# Editing a minibinder against a putative Se/S carrier protein

The target is the putative Se/S carrier protein-like domain-containing protein from a Bacillota bacterium.

Target sequence: MYILMTFDSTHYALAAETILLEAKLSPDIQPTPRELSASCGLAIAIPLAEREQAKQLLQQNSISYRAIYRVSWADESRRERSYEEE

Starting binder sequence: SEEERRERIAEILFKFLVAAMREYLEGEISRRELEEIFEESAEILEELGMDEEGRVMREMFEEFLREN

Predicted complex (target, then binder):
Amino acid sequence: MYILMTFDSTHYALAAETILLEAKLSPDIQPTPRELSASCGLAIAIPLAEREQAKQLLQQNSISYRAIYRVSWADESRRERSYEEE
Amino acid sequence: SEEERRERIAEILFKFLVAAMREYLEGEISRRELEEIFEESAEILEELGMDEEGRVMREMFEEFLREN
Repeated sequence: MYILMTFDSTHYALAAETILLEAKLSPDIQPTPRELSASCGLAIAIPLAEREQAKQLLQQNSISYRAIYRVSWADESRRERSYEEE
Repeated sequence: SEEERRERIAEILFKFLVAAMREYLEGEISRRELEEIFEESAEILEELGMDEEGRVMREMFEEFLREN
């Protein structure tokens, strides 16, 4: 299970990655699932343990994100993911 | 490496645009929405210094629009 952040602009996604890396967190750029966003192809995966610090850092640096999802496997096969918006 | 990161970002942007093209053909998104996806992707490639990838993406997209 991990957190996926989506953005309204690719520039925000890249800026977010920079801020989180500078703070020594573990962001990972991933493709935005098409079902979650119409306009921005970059999303950031974050370990669940880092969720609150990441949100605080982005707020402190005025980096806007569109939505945050909790991501898990849809079934035991681990072939599909389930996205639960917070 | 930074070069590997840039290449991964470019790959993601290309795949995202191709998926959006399919959605446009299926009537799931508008032409304007598709164009916005292209414009932002091309801008990022330029900012990353990936001019050849940007040129390829533009040519592909313009050909797609001429045919659809």

All structures and outcomes here are computed predictions, not experimental measurements.

## Design 1: R8H

Problem: Is the R8H variant predicted to bind more tightly or more loosely than the starting design, our baseline?

Solution: More loosely, by prediction. Arg8, on the binder's first helix, forms a salt bridge with target Asp28 and a hydrogen bond to the backbone of target Ile29. Histidine, shorter and mostly uncharged, probably cannot replace these links, and the variant finds no reliable pose. Arg8 stays.

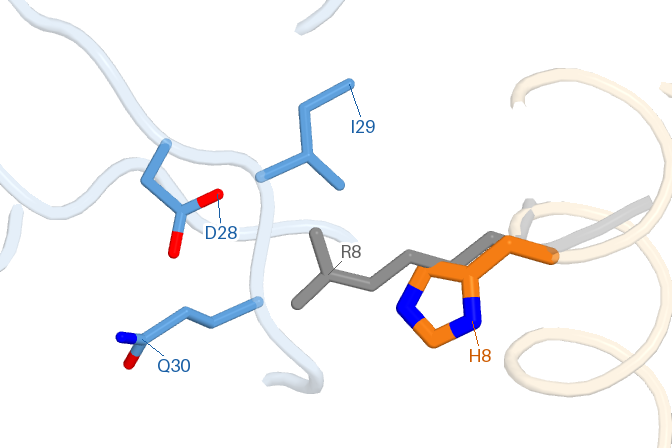
R8H overlaid on the baseline's pose, with the old side chain gray, the new one orange, and target Asp28, Ile29 and Gln30 blue. The close-ups each come from a single predicted structure, whose polar contacts are dashed; some don't hold up in repeat predictions, and the text doesn't count them.

## Design 2: L13M

Problem: Does L13M cost us any predicted binding?

Solution: Yes, predicted binding weakens. Leu13, on the binder's first helix, rests against target Leu42, whereas the methionine variant cannot be placed with confidence. Both side chains are hydrophobic, so leucine's branched shape may be what matters. We keep Leu13.

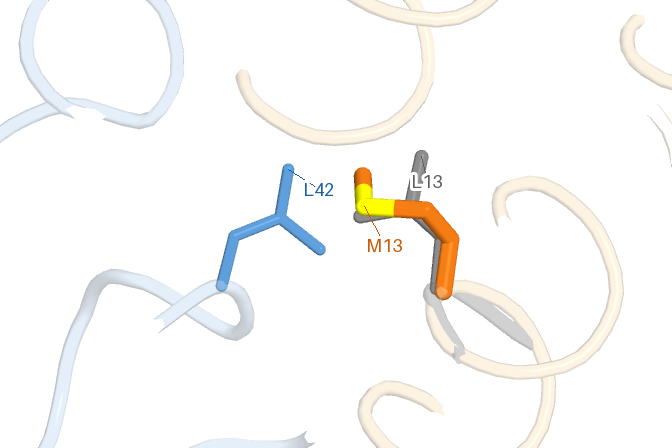
L13M overlaid on the baseline's pose, beside target Leu42.

## Design 3: I9Y

Problem: Should I9Y go into an affinity-maturation round?

Solution: It is optional; predicted binding seems unaffected. The binder's first-helix Ile9 nestles against target Ile29 and Leu42. The larger, more polar tyrosine makes no lasting contact, and the binder adopts a different pose, so the tie does not show that tyrosine fits the same spot. Ile9 remains.

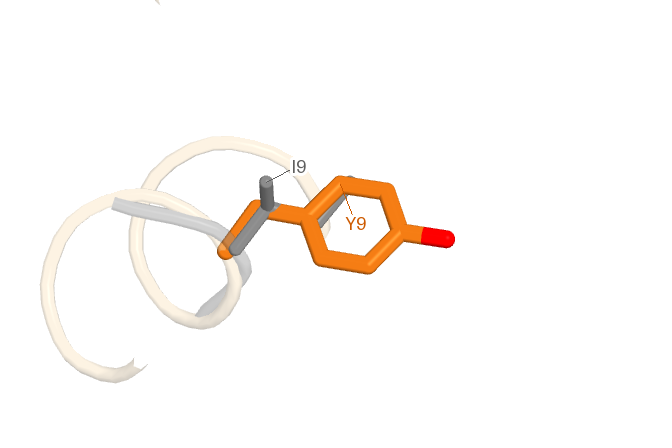
I9Y, with the old binder overlaid on the new pose and no target residue near enough to draw.

## Design 4: I37M

Problem: What is the verdict on I37M?

Solution: Neutral, with computed binding about the same. Ile37, on the binder's second helix, only grazes target Ser39. Methionine also brushes target Arg34 and Ala38, apparently too lightly to matter. The baseline stands.

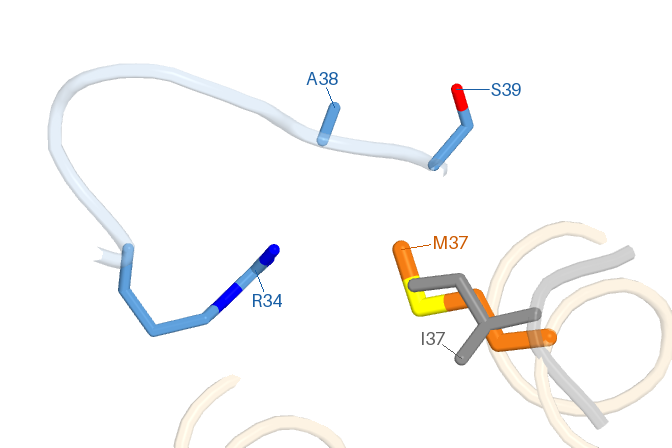
I37M near target Arg34, Ala38 and Ser39.

## Design 5: A20I

Problem: Does A20I make this a better binder in the predictions?

Solution: Yes, it is predicted to be far better. Ala20, on the binder's first helix, has no consistent target contact, and isoleucine just reaches target Ala38. That touch hardly explains so large a gain, though the added hydrophobic bulk might steady the binder's helices. A20I joins the baseline.

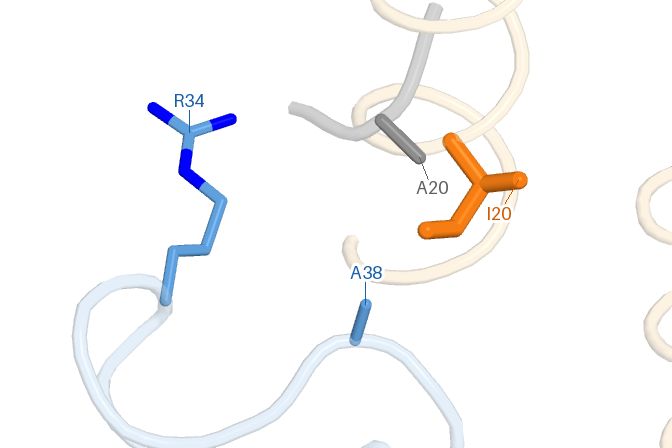
A20I near target Arg34 and Ala38.

## Design 6: E43Y

Problem: How does the E43Y variant compare with the new baseline?

Solution: It is predicted to bind much more weakly. On the binder's second helix, tyrosine lies against target His11 as Glu43 does, but binder Glu47 loses its hydrogen bond to that histidine. The bulky ring may disturb this polar cluster. Glu43 stays.

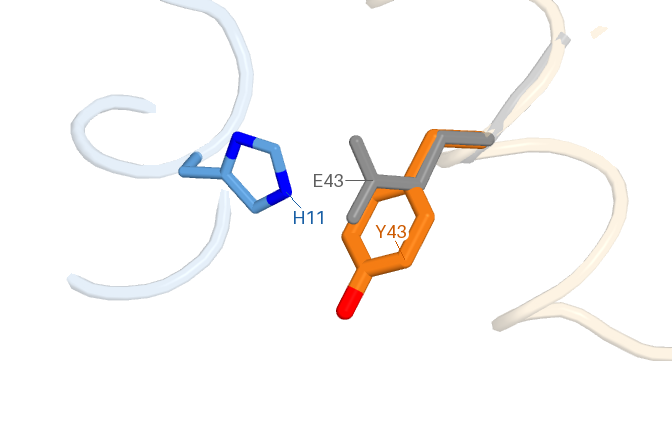
E43Y beside target His11.

## Design 7: E43L

Problem: Does E43L tighten or loosen predicted binding?

Solution: The modelled binding is looser. Leucine preserves this position's contact with target His11, so contacts alone do not explain the drop. Since leucine and tyrosine both remove a negative charge, the histidine may prefer an acidic neighbour. The edit is dropped.

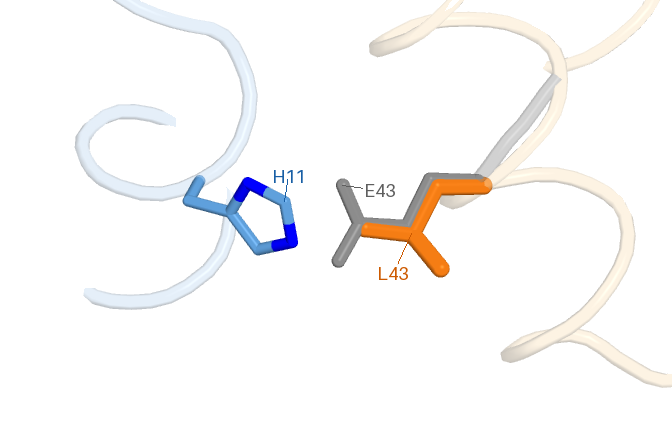
E43L beside target His11.

## Design 8: R5N

Problem: Does R5N cost us anything?

Solution: No, predicted binding holds. The binder's first-helix Arg5 forms a salt bridge with target Glu17, while the short, neutral asparagine only skims target Thr18 and Glu22. The pose shifts: binder Arg8 and Ile9 lose their links to target Ile29, and binder Ile12 leaves target Pro31. Arg8 instead pairs with target Glu17, hydrogen-bonds to Thr18 and leans on Leu21, which may compensate. The baseline keeps Arg5.

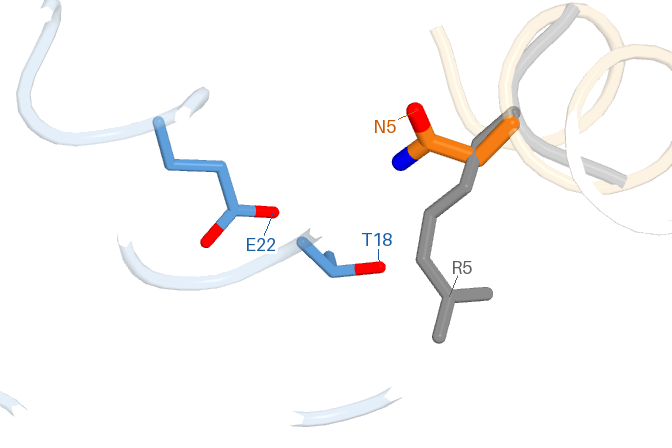
R5N near target Thr18 and Glu22, with the old binder overlaid on the new pose.

## Design 9: I44V

Problem: Does I44V belong in an affinity-maturation round?

Solution: Yes; it seems to boost predicted binding. Ile44, on the binder's second helix, contacts target Thr10, His11 and Leu14. Valine, one carbon smaller, retains Thr10 and His11 but gives up Leu14. Losing a contact does not explain a gain, though a smaller residue may let the helix settle more comfortably. I44V is carried forward.

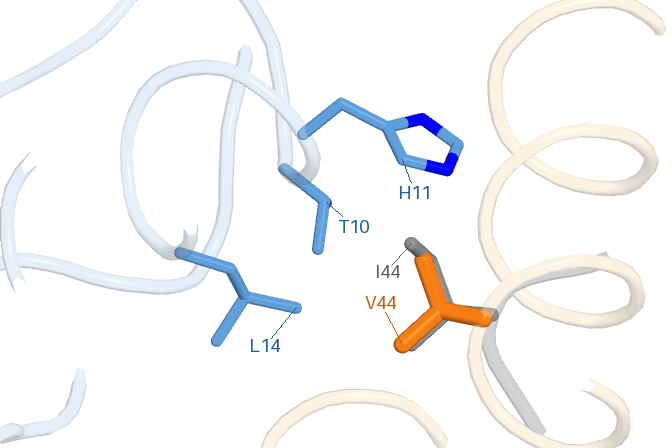
I44V with target Thr10, His11 and Leu14.

## Design 10: E23F

Problem: What is the verdict on E23F?

Solution: Unfavourable, with far weaker predicted binding. Glu23, on the binder's first helix, makes a salt bridge to target Arg34. Phenylalanine has no charge to offer and finds no stable contact, and the binder sits differently. The charge pair may help set the orientation, and we retain Glu23.

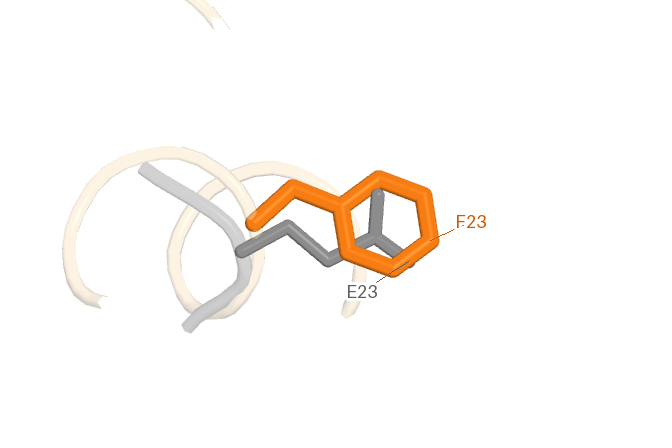
E23F, with the old binder overlaid on the new pose and no target residue near enough to draw.

## Design 11: S41D

Problem: Is S41D expected to make a better binder?

Solution: Yes, predicted binding improves. Ser41, on the binder's second helix, has no regular partner on the target, whereas aspartate hydrogen-bonds to target Thr10. Its carboxylate reaches farther than serine's hydroxyl and is a good acceptor, a plausible source of the gain. S41D joins A20I and I44V in the baseline.

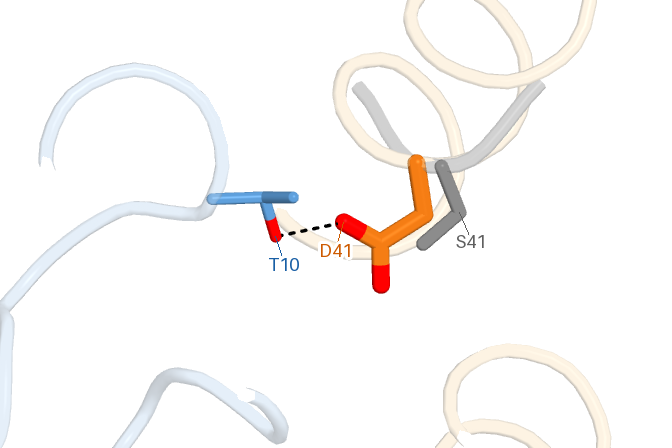
S41D beside target Thr10.

## Design 12: L48F

Problem: How does the L48F variant compare with the baseline?

Solution: It is predicted to bind about as well. Leu48, on the binder's second helix, makes no persistent target contact. The larger phenylalanine reaches target Leu14, and binder Ile9 gains contact with target Leu42. These extra hydrophobic contacts bring no evident benefit, so Leu48 stays.

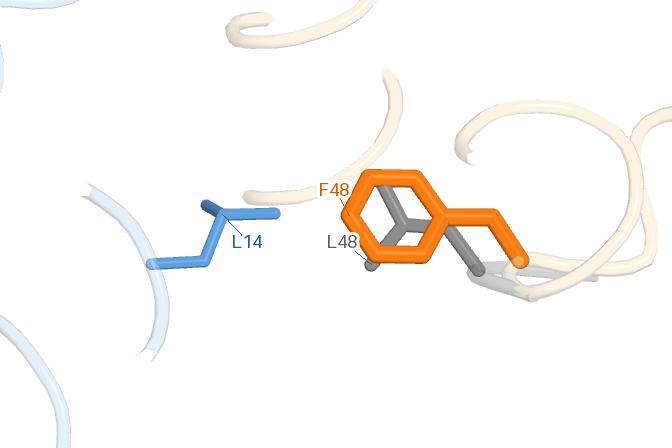
L48F beside target Leu14.

## Design 13: I37M

Problem: On the present baseline, does I37M give tighter or looser predicted binding?

Solution: The prediction is looser binding. Binder Ile37 now sits against target Ser39, and so does methionine, leaving the loss unexplained by contacts. The same edit is neutral in Design 4, where isoleucine only grazes the target; perhaps a closer fit makes shape matter more. Ile37 remains.

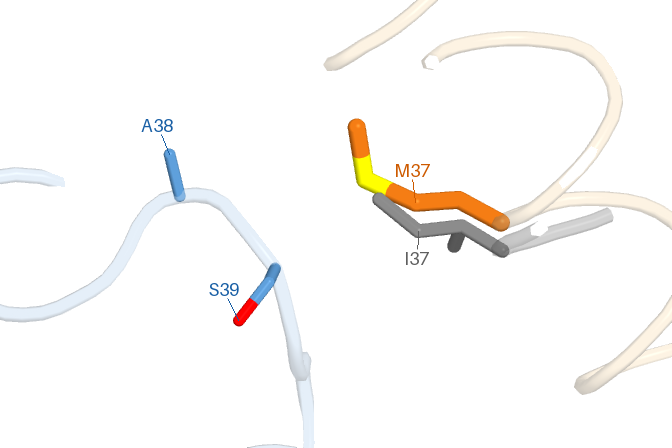
I37M near target Ala38 and Ser39.

## Design 14: F16H

Problem: Is there a cost to F16H?

Solution: No, computed binding holds. Phe16, on the binder's first helix, covers the target loop at Ser39, Cys40 and Gly41. Histidine keeps Cys40 and Gly41 and adds a hydrogen bond to the backbone of target Ala38, which may offset losing Ser39. The baseline keeps Phe16.

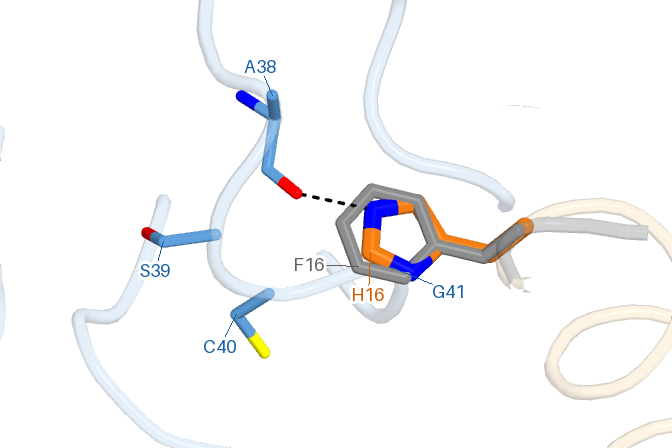
F16H with target Ala38, Ser39, Cys40 and Gly41.

## Design 15: F16M

Problem: Should F16M go into an affinity-maturation round?

Solution: No; it seems to undermine predicted binding severely. With methionine replacing the ring that covers target Ser39 to Gly41, no dependable pose emerges. Because histidine is tolerated here, the loop probably favours a flat aromatic face over hydrophobicity alone. Phe16 stays.

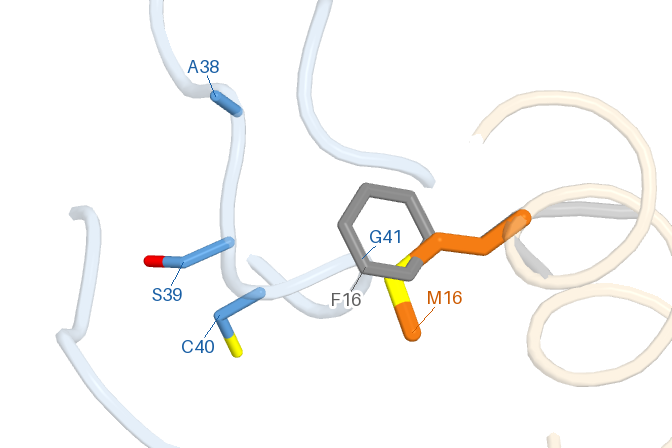
F16M overlaid on the baseline's pose, with target Ala38, Ser39, Cys40 and Gly41.

## Design 16: E40Y

Problem: What is the verdict on E40Y?

Solution: Unfavourable, with much weaker predicted binding. Glu40, on the binder's second helix, tucks against target Ser9, Thr10 and His11, hydrogen-bonding to Ser9, His11 and the backbone of Thr10 and His11. A carboxylate suits the start of a helix like this, where backbone NH groups are typically exposed. Tyrosine holds none of these contacts, the pose shifts, and binder Asp41 loses its bond to target Thr10. We keep Glu40.

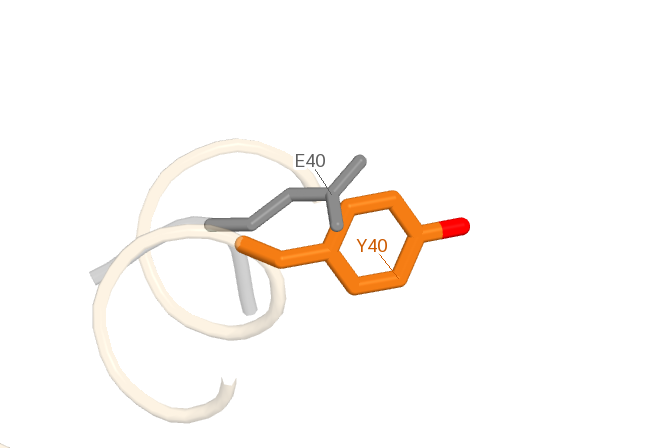
E40Y, with the old binder overlaid on the new pose and no target residue near enough to draw.

## What this target wants

The best design carries A20I, I44V and S41D. It is predicted to bind far better than the start, and its interface is modelled with confidence.

Final binder sequence: SEEERRERIAEILFKFLVAIMREYLEGEISRRELEEIFEEDAEVLEELGMDEEGRVMREMFEEFLREN

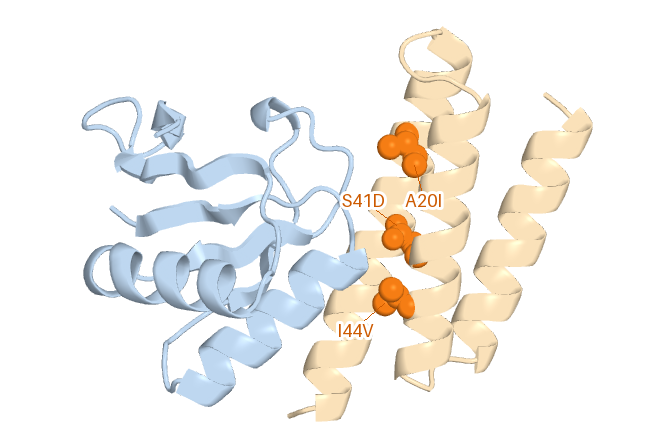
The final complex, with the target pale blue, the binder pale orange and the side chains changed by A20I, S41D and I44V as orange spheres.

On the binder's second helix, the predictions favour acidic side chains around target Ser9, Thr10 and His11: Glu40 at the centre, supported by Asp41, Glu43 and Glu47. Nearby, they prefer valine to isoleucine at binder position 44 and, in the improved design, isoleucine to methionine at 37.

On the first helix, they favour Arg8 for target Asp28 and Ile29, branched hydrophobic Ile12 and Leu13 for target Leu42, an aromatic ring at 16 for the target's Ser39 to Gly41 loop, and isoleucine over alanine at 20. Binder Glu23 is worth keeping, although its salt bridge is not among the final contacts. Binder positions 5, 9 and 48 tolerate the edits tried, the first two with altered poses.

The predictions argue against replacing the binder's charged residues with histidine at 8, phenylalanine at 23, tyrosine at 40, or tyrosine or leucine at 43, and against flexible methionine at 13 or 16.